Scientist: How does a small protein grip a surface where hydrophobic side chains lie among arginines and aspartates, without burying a charge that has no partner? That is the problem at this site on UbiE, a ubiquinone/menaquinone biosynthesis methyltransferase from Haloarculaceae.

The target is: MDQRDIVRQGYDEIASTYAEKRDGNGRERTLVELLAAALPDGSRVLDAGCGAGTPAMEVLADQHDTIGLDISAEQLRTARDTVDSDGLVRGDLAALPFADDMFDAVVSYHAVIHVPKDEHATVFSEFERVLRPGGRLLAALGDDPWEGTNDDWLDTGTAMAWSFHGRERSADLLMEAGFRVESVEPVDDELGGTFAIFQAQPADSKTVSGHN

The starting minibinder, 64 residues long, is: MKTQELLGVKVYQDGDELIINKFYRLTDSEISQGDLFFDIIKALLRKYKDSDLITVINFIEVKD

A model of the two together, with the target as the first chain:
């Protein structure tokens, strides 16, 4: 069973337990609140890998037009019960079902680290593709490189898998995908471990008209 | 279903999923802008928000 199947099935199996264990009140929420405040009202935002909709959709949906995307149907069902959202879609980060230049911002928490790391370049290219010039990316990525599985994640008997680069390699991949990385901040996760939260923008050479 | 493809949208149920296919051509000025695509997608999601189905959206380029 490949990593994508493990992750989708695992998040389907633990959706209610996962939602109960996520508090959503830490630094990750603060960074989304700062992003939400910096965007003009009614901006278009993608929560890529939205899970049950916390913290990102919960913070963003009152002020902005949001779409939440997740590979797990059960996570999306939980999101419908948890947040008042008019935009939930099942999909894959490596093949976003959206047109070029659709979003003013993309937020991606705790999702890219579950994609096979050899596909992270593709995921970052998709983020850049759907972002408008001048758009913003807020992503929680691996801090140190890791790849592995846990057969009893969150004491549920459910398997889970992770695959991610360290912060320096992820920065390189983001830049190769067309981003300028503006900041990287280590943040302790509620469920254990440390992640690197990246803030990035499409590089200035990205234009809609091809002017530059 | 073919008529909807000519009108640019095909919507159907597949098991527990609601499939929304939006067809477009790169030369279609109405569809070439991200703002327009976002508005179309949000309108479709809002139209079907009360179903118990999980929504899947596909943008499908028509080449010819």
């Amino acid at each position: 069973m490949d990593q994508r199947d493990i992750v989708r099935q695992g998040y389907d199996e633990i959706a209610s337990t996962y939602a109960e264990k996520r508090d959503g009140n830490g630094r990750e929420r603060t960074l989304v609140e700062l992003l939400a405040a910096a965007l003009p009202d009614g901006s278009r935002v993608l929560d890529a890998g939205c899970g049950a909709g916390t913290p990102a959709m919960e913070v963003l949906a009152d002020q902005h037009d949001t779409i939440g995307l997740d590979i797990s149907a059960e996570q999306l069902r939980t999101a419908r019960d948890t947040v008042d959202s008019d935009g939930l879609v099942r999909g894959d980060l490596a093949a976003l079902p959206f047109a070029d230049d659709m979003f003013d911002a993309v937020v991606s928490y705790h999702a890219v680290i579950h994609v096979p790391k050899d596909e992270h370049a593709t995921v970052f290219s998709e983020f850049e593709r759907v972002l408008r010039p001048g758009g913003r990316l807020l992503a929680a990525l691996g801090d140190d490189p890791w790849e592995g599985t846990n057969d009893d994640w969150l004491d549920t008997g459910t398997a889970m898998a992770w695959s991610f680069h360290g912060r320096e390699r992820s920065a390189d991949l983001l830049m190769e995908a067309g981003f300028r990385v503006e900041s990287v901040e280590p943040v302790d996760d509620e469920l254990g471990g440390t992640f690197a939260i990246f803030q990035a923008q499409p590089a200035d050479s990205k234009t809609v008209s091809g002017h530059n | 279903m073919k008529t909807q493809e000519l009108l640019g949208v095909k919507v159907y149920q597949d098991g527990d999923e609601l499939i929304i296919n939006k067809f477009y051509r790169l030369t279609d000025s109405e569809i070439s802008q991200g703002d327009l695509f976002f508005d179309i997608i949000k309108a479709l999601l809002r139209k079907y928000k009360d179903s118990d189905l999980i929504t899947v959206i596909n943008f499908i380029e028509v080449k010819d």

Colleague: Every structure and outcome here reflects a computed picture of the interface, with no measurement behind it. Each mutant carries swaps in the binder and is compared with the parent, the best design so far.

Scientist: What does L45R do, in the binder's helix?

Colleague: It is predicted to diminish binding. L45 rests against target G87 and V89, whereas the mutant has no reliable placement. A long, charged side chain probably suits that nonpolar spot poorly.

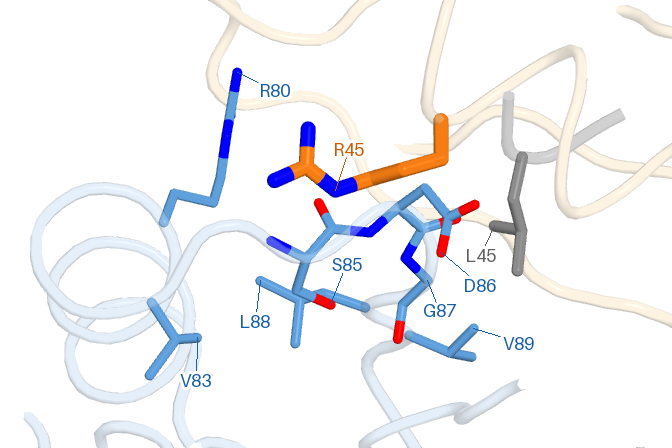
L45R overlaid on the parent's pose near target G87 and V89, with the old side chain gray, the new one orange and target residues blue. In every panel, a dashed line is a polar contact in that particular model; the text counts only contacts that most of the models share.

Scientist: And D16A/F37Y/K49I?

Colleague: The calculation strongly disfavors it. In the parent's loops, D16 pairs with target R77 and K49 makes a backbone hydrogen bond to target R80, while helix residue F37 touches target A99 and M102. The mutant's position is uncertain. Losing a salt bridge or burying a hydroxyl could hurt, but the effects can't be separated.

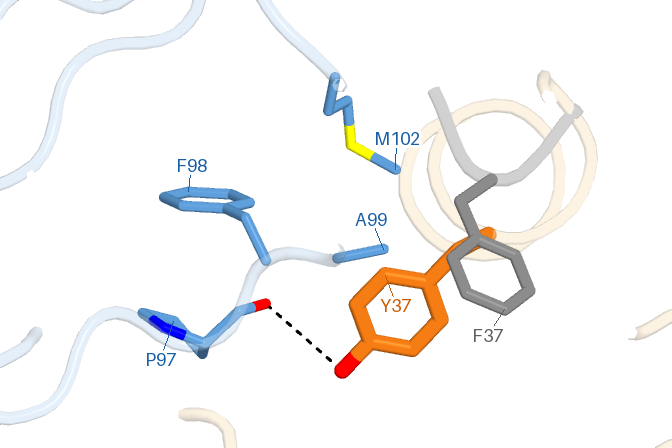
F37Y beside target P97, F98, A99 and M102.

Scientist: What about F38E, in the helix?

Colleague: Expect a much weaker binder. F38 nestles among target I67, M102, F103, R44 and D65, and no convincing arrangement emerges with glutamate. Presumably it gives up the ring's packing and brings a charge into largely hydrophobic surroundings.

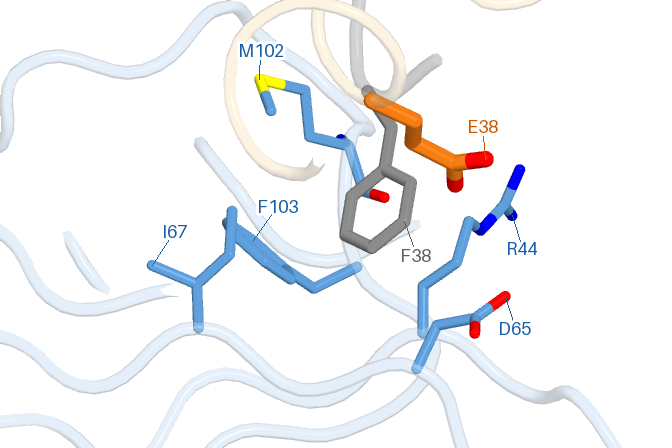
F38E overlaid on the parent's pose among target R44, D65, I67, M102 and F103.

Scientist: How does the helix pair D35Q/L45I fare?

Colleague: It is predicted to destabilize the complex greatly. Binder D35 forms salt bridges with target R44 and R132, which neutral glutamine cannot do, and isoleucine changes the shape offered to target G87 and V89. Either may matter, though the mutant's contacts are unresolved.

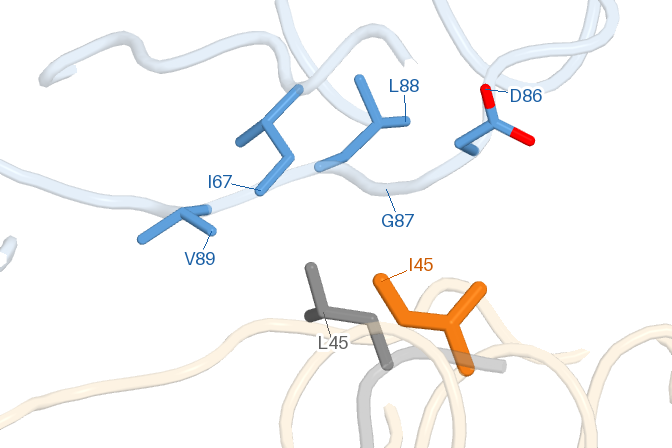
L45I near target I67, G87 and V89.

Scientist: And D50P/V56R?

Colleague: That mutant is heavily disfavored by the calculation. Binder loop residue D50 only grazes target R80, while V56, in the third strand, lies against target R90. There is no trustworthy geometry for the mutant, but two arginines could repel, and proline could strain the loop.

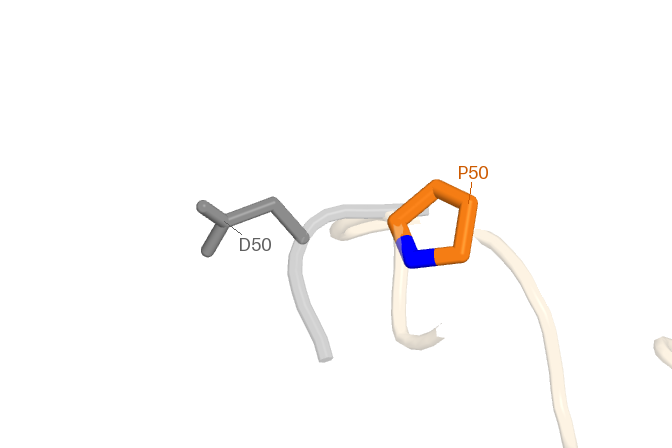
D50P, with no target residue close enough to draw.

Scientist: What happens with L45V alone?

Colleague: It is expected to be a weaker binder. Valine keeps target G87 but no longer reaches V89. Binder I41 gains packing, yet K42 loses its hydrogen bond to the target's T66 backbone, and R46 its salt bridge to target D86. The shorter side chain seems to alter how the helix sits.

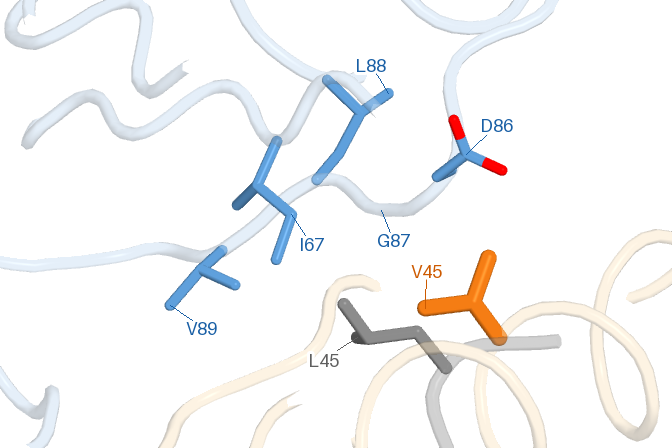
L45V facing target G87, L88 and V89.

Scientist: And I41E, a helical turn away?

Colleague: Predicted binding diminishes sharply. I41 merely brushes target I67 and M102, yet the mutant cannot be placed with confidence. Stripping water from a carboxylate beside those nonpolar groups is probably costly.

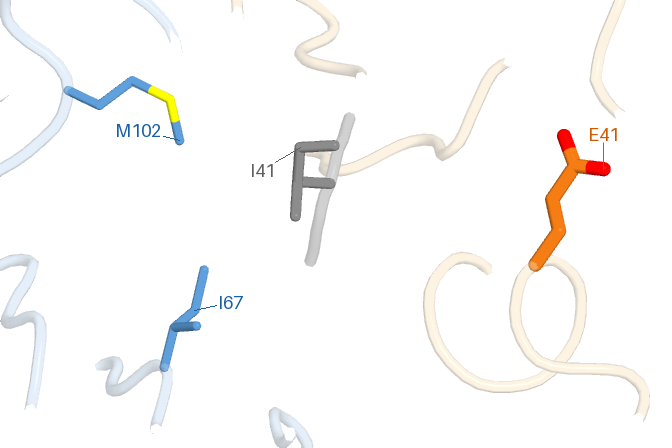
I41E overlaid on the parent's pose beside target I67 and M102.

Scientist: What does D52G/F59I give?

Colleague: A large predicted boost in binding, so it becomes the parent. Binder loop position 52 skims target R80 before and after. In the third strand, I59 keeps phenylalanine's contacts with target P97 and F98 but drops A99. These contacts don't explain the gain. Glycine may relax the loop, or isoleucine may fit more comfortably.

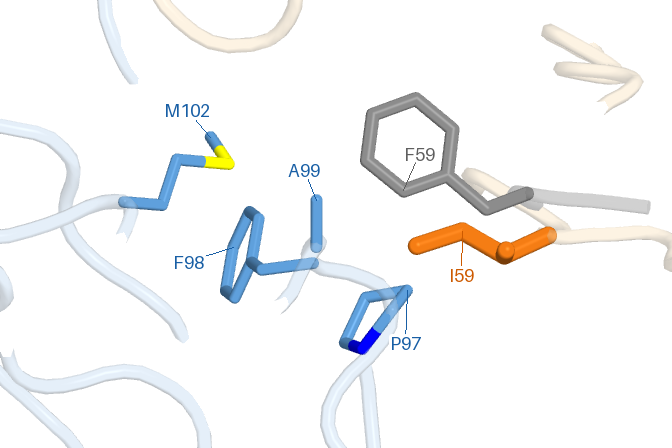
F59I against target P97, F98 and A99.

Scientist: How about T3N/E30P/D39K on that parent?

Colleague: The calculation strongly disfavors it. Binder positions 3 and 30, in the first strand and a loop, hardly meet the target either way. Helix residue D39, however, has a salt bridge to target R44 that lysine loses, and binder L45 also slips off target I67 and V89. Charge reversal is a plausible cause, though it isn't isolated.

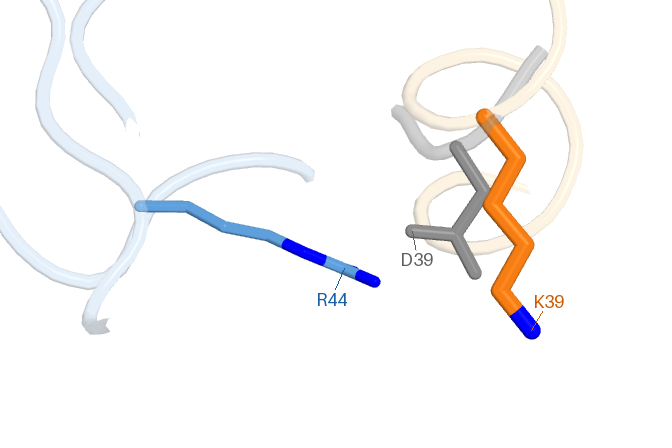
D39K beside target R44.

Scientist: And S32Y, in a loop?

Colleague: It is predicted to destabilize the complex. Serine sits at the fringe of target D100 and D101, whereas tyrosine reaches G210 near the target's C-terminus, and binder F37 gains target F98. Those added contacts leave the decline unexplained.

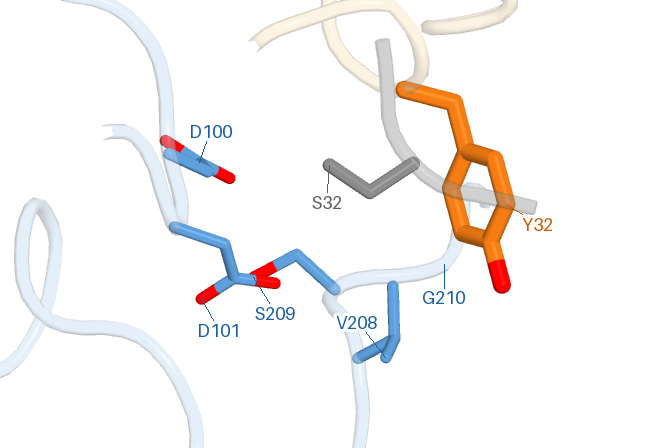
S32Y with target D100, D101 and G210.

Scientist: What about G52W?

Colleague: It is expected to bind far more weakly. Where glycine just skirts target R80, tryptophan presses on L76, R77, R80 and L88, and the binder shifts. Its I54 gains backbone hydrogen bonds, but its E17 and D39 lose salt bridges to target R90 and R44. The bulky ring apparently wins local contact at the expense of the wider interface.

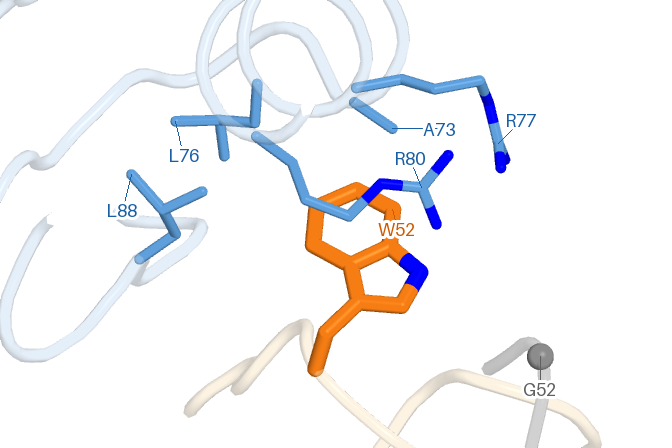
G52W near target L76, R77, R80 and L88, with the parent overlaid on the new pose.

Scientist: And D64N, at the binder's C-terminus?

Colleague: The calculation favors it, and it is carried forward. Neither residue makes lasting contact with the target, and binder I59 simply trades target F98 for A99, so the contacts offer no clear reason. Shedding negative charge might help against an acidic target.

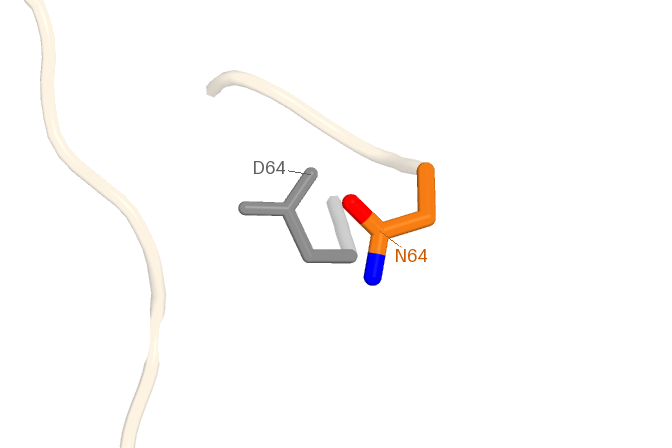
D64N, with no target residue within drawing range.

Scientist: How does T3V/K22F/L45H do?

Colleague: It is predicted to stabilize the complex and becomes the parent. Binder strand residues V3 and F22 have no persistent target contact. L45 touches target I67, G87 and V89, whereas H45 lies along D86, G87 and L88 and hydrogen bonds to the S85 backbone. Binder K49 also gains a salt bridge to target D84. Histidine may combine compact packing with a polar bond in a way that arginine, valine and isoleucine don't, but the credit belongs to the three swaps together.

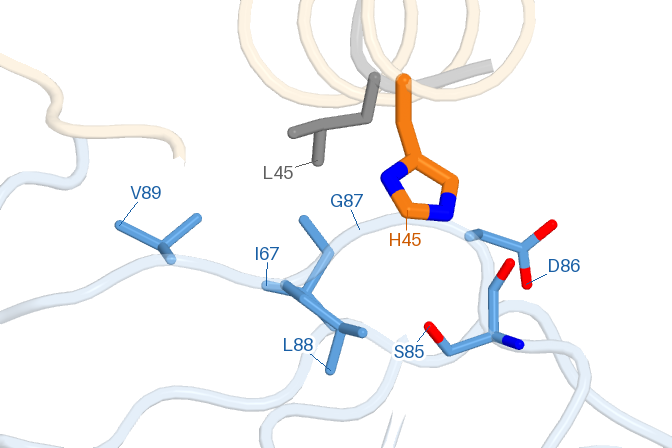
L45H alongside target S85, D86, G87 and L88.

Scientist: And F38Y/I59M?

Colleague: Predicted binding is about unchanged, so the parent stays. Y38 retains most of the ring's packing and hydrogen bonds to target D86, while M59 adds target A99 to P97 and F98. Losses elsewhere, including binder K49's salt bridge to target D84, may offset these gains.

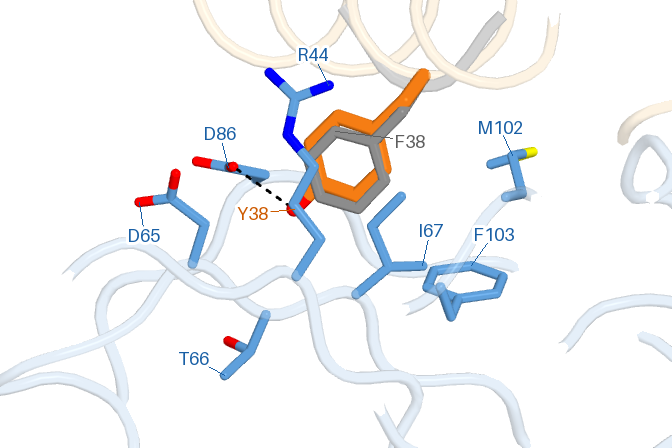
F38Y among target R44, I67, D86, M102 and F103.

Scientist: What about S32A/D35I/D39E?

Colleague: That mutant is expected to be a weaker binder. A32 loses serine's faint contact with target D100 and D101. I35 still touches target R44 but forfeits the salt bridges to R44 and R132. E39, although still acidic, leaves target R44 and sits near the like-charged D65. This suggests that placement matters as well as charge, though no swap is tested alone.

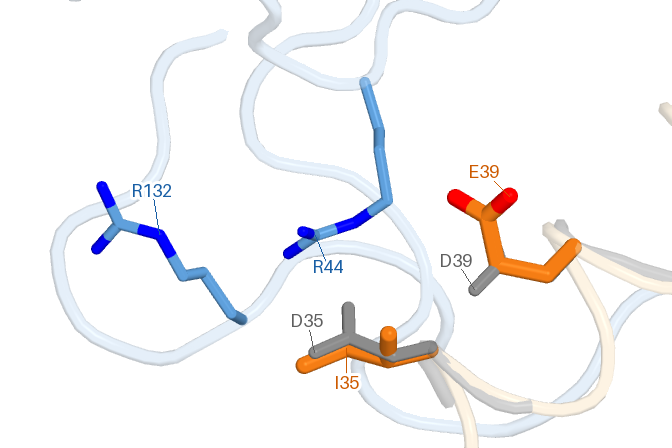
D35I/D39E near target R44 and R132.

Scientist: Which design comes out best overall?

Colleague: The one carrying T3V/K22F/L45H/D52G/F59I/D64N. The calculation favors it greatly over the start and models its interface with confidence.

Its sequence is: MKVQELLGVKVYQDGDELIINFFYRLTDSEISQGDLFFDIIKALHRKYKDSGLITVINIIEVKN

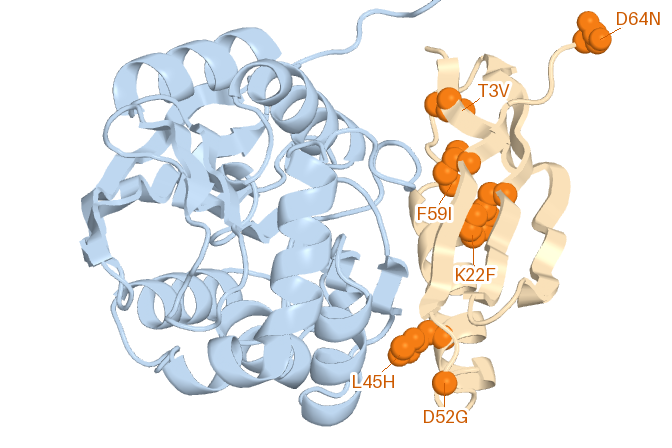
The final complex, with the target pale blue, the binder pale orange and side chains that differ from the start as orange spheres.

Scientist: So what does this target want from a binder?

Colleague: The predictions favor a hydrophobic helix face, with F37 against target A99 and M102, an aromatic ring at 38 by target I67 and F103, and nonpolar I41 alongside. Binder position 45 suits leucine or, with its accompanying swaps, histidine. The third strand supplies nonpolar I54, V56, I57 and I59, running from target L76 to F98, while its T55 makes a backbone hydrogen bond with target R90.

Around that core, they favor matched charges: binder D35 and D39 at target R44, D16 at target R77, E17 at target R90, K42 at target D65 and D86, and K49 at target D84. Glycine at binder position 52 is favored in combination with I59.

On the binder, the predictions argue against glutamate at 38 or 41, arginine or valine at 45, tyrosine at 32 and tryptophan at 52. Less directly, since those swaps come in groups, they also argue against disturbing the aspartates that face the target's arginines.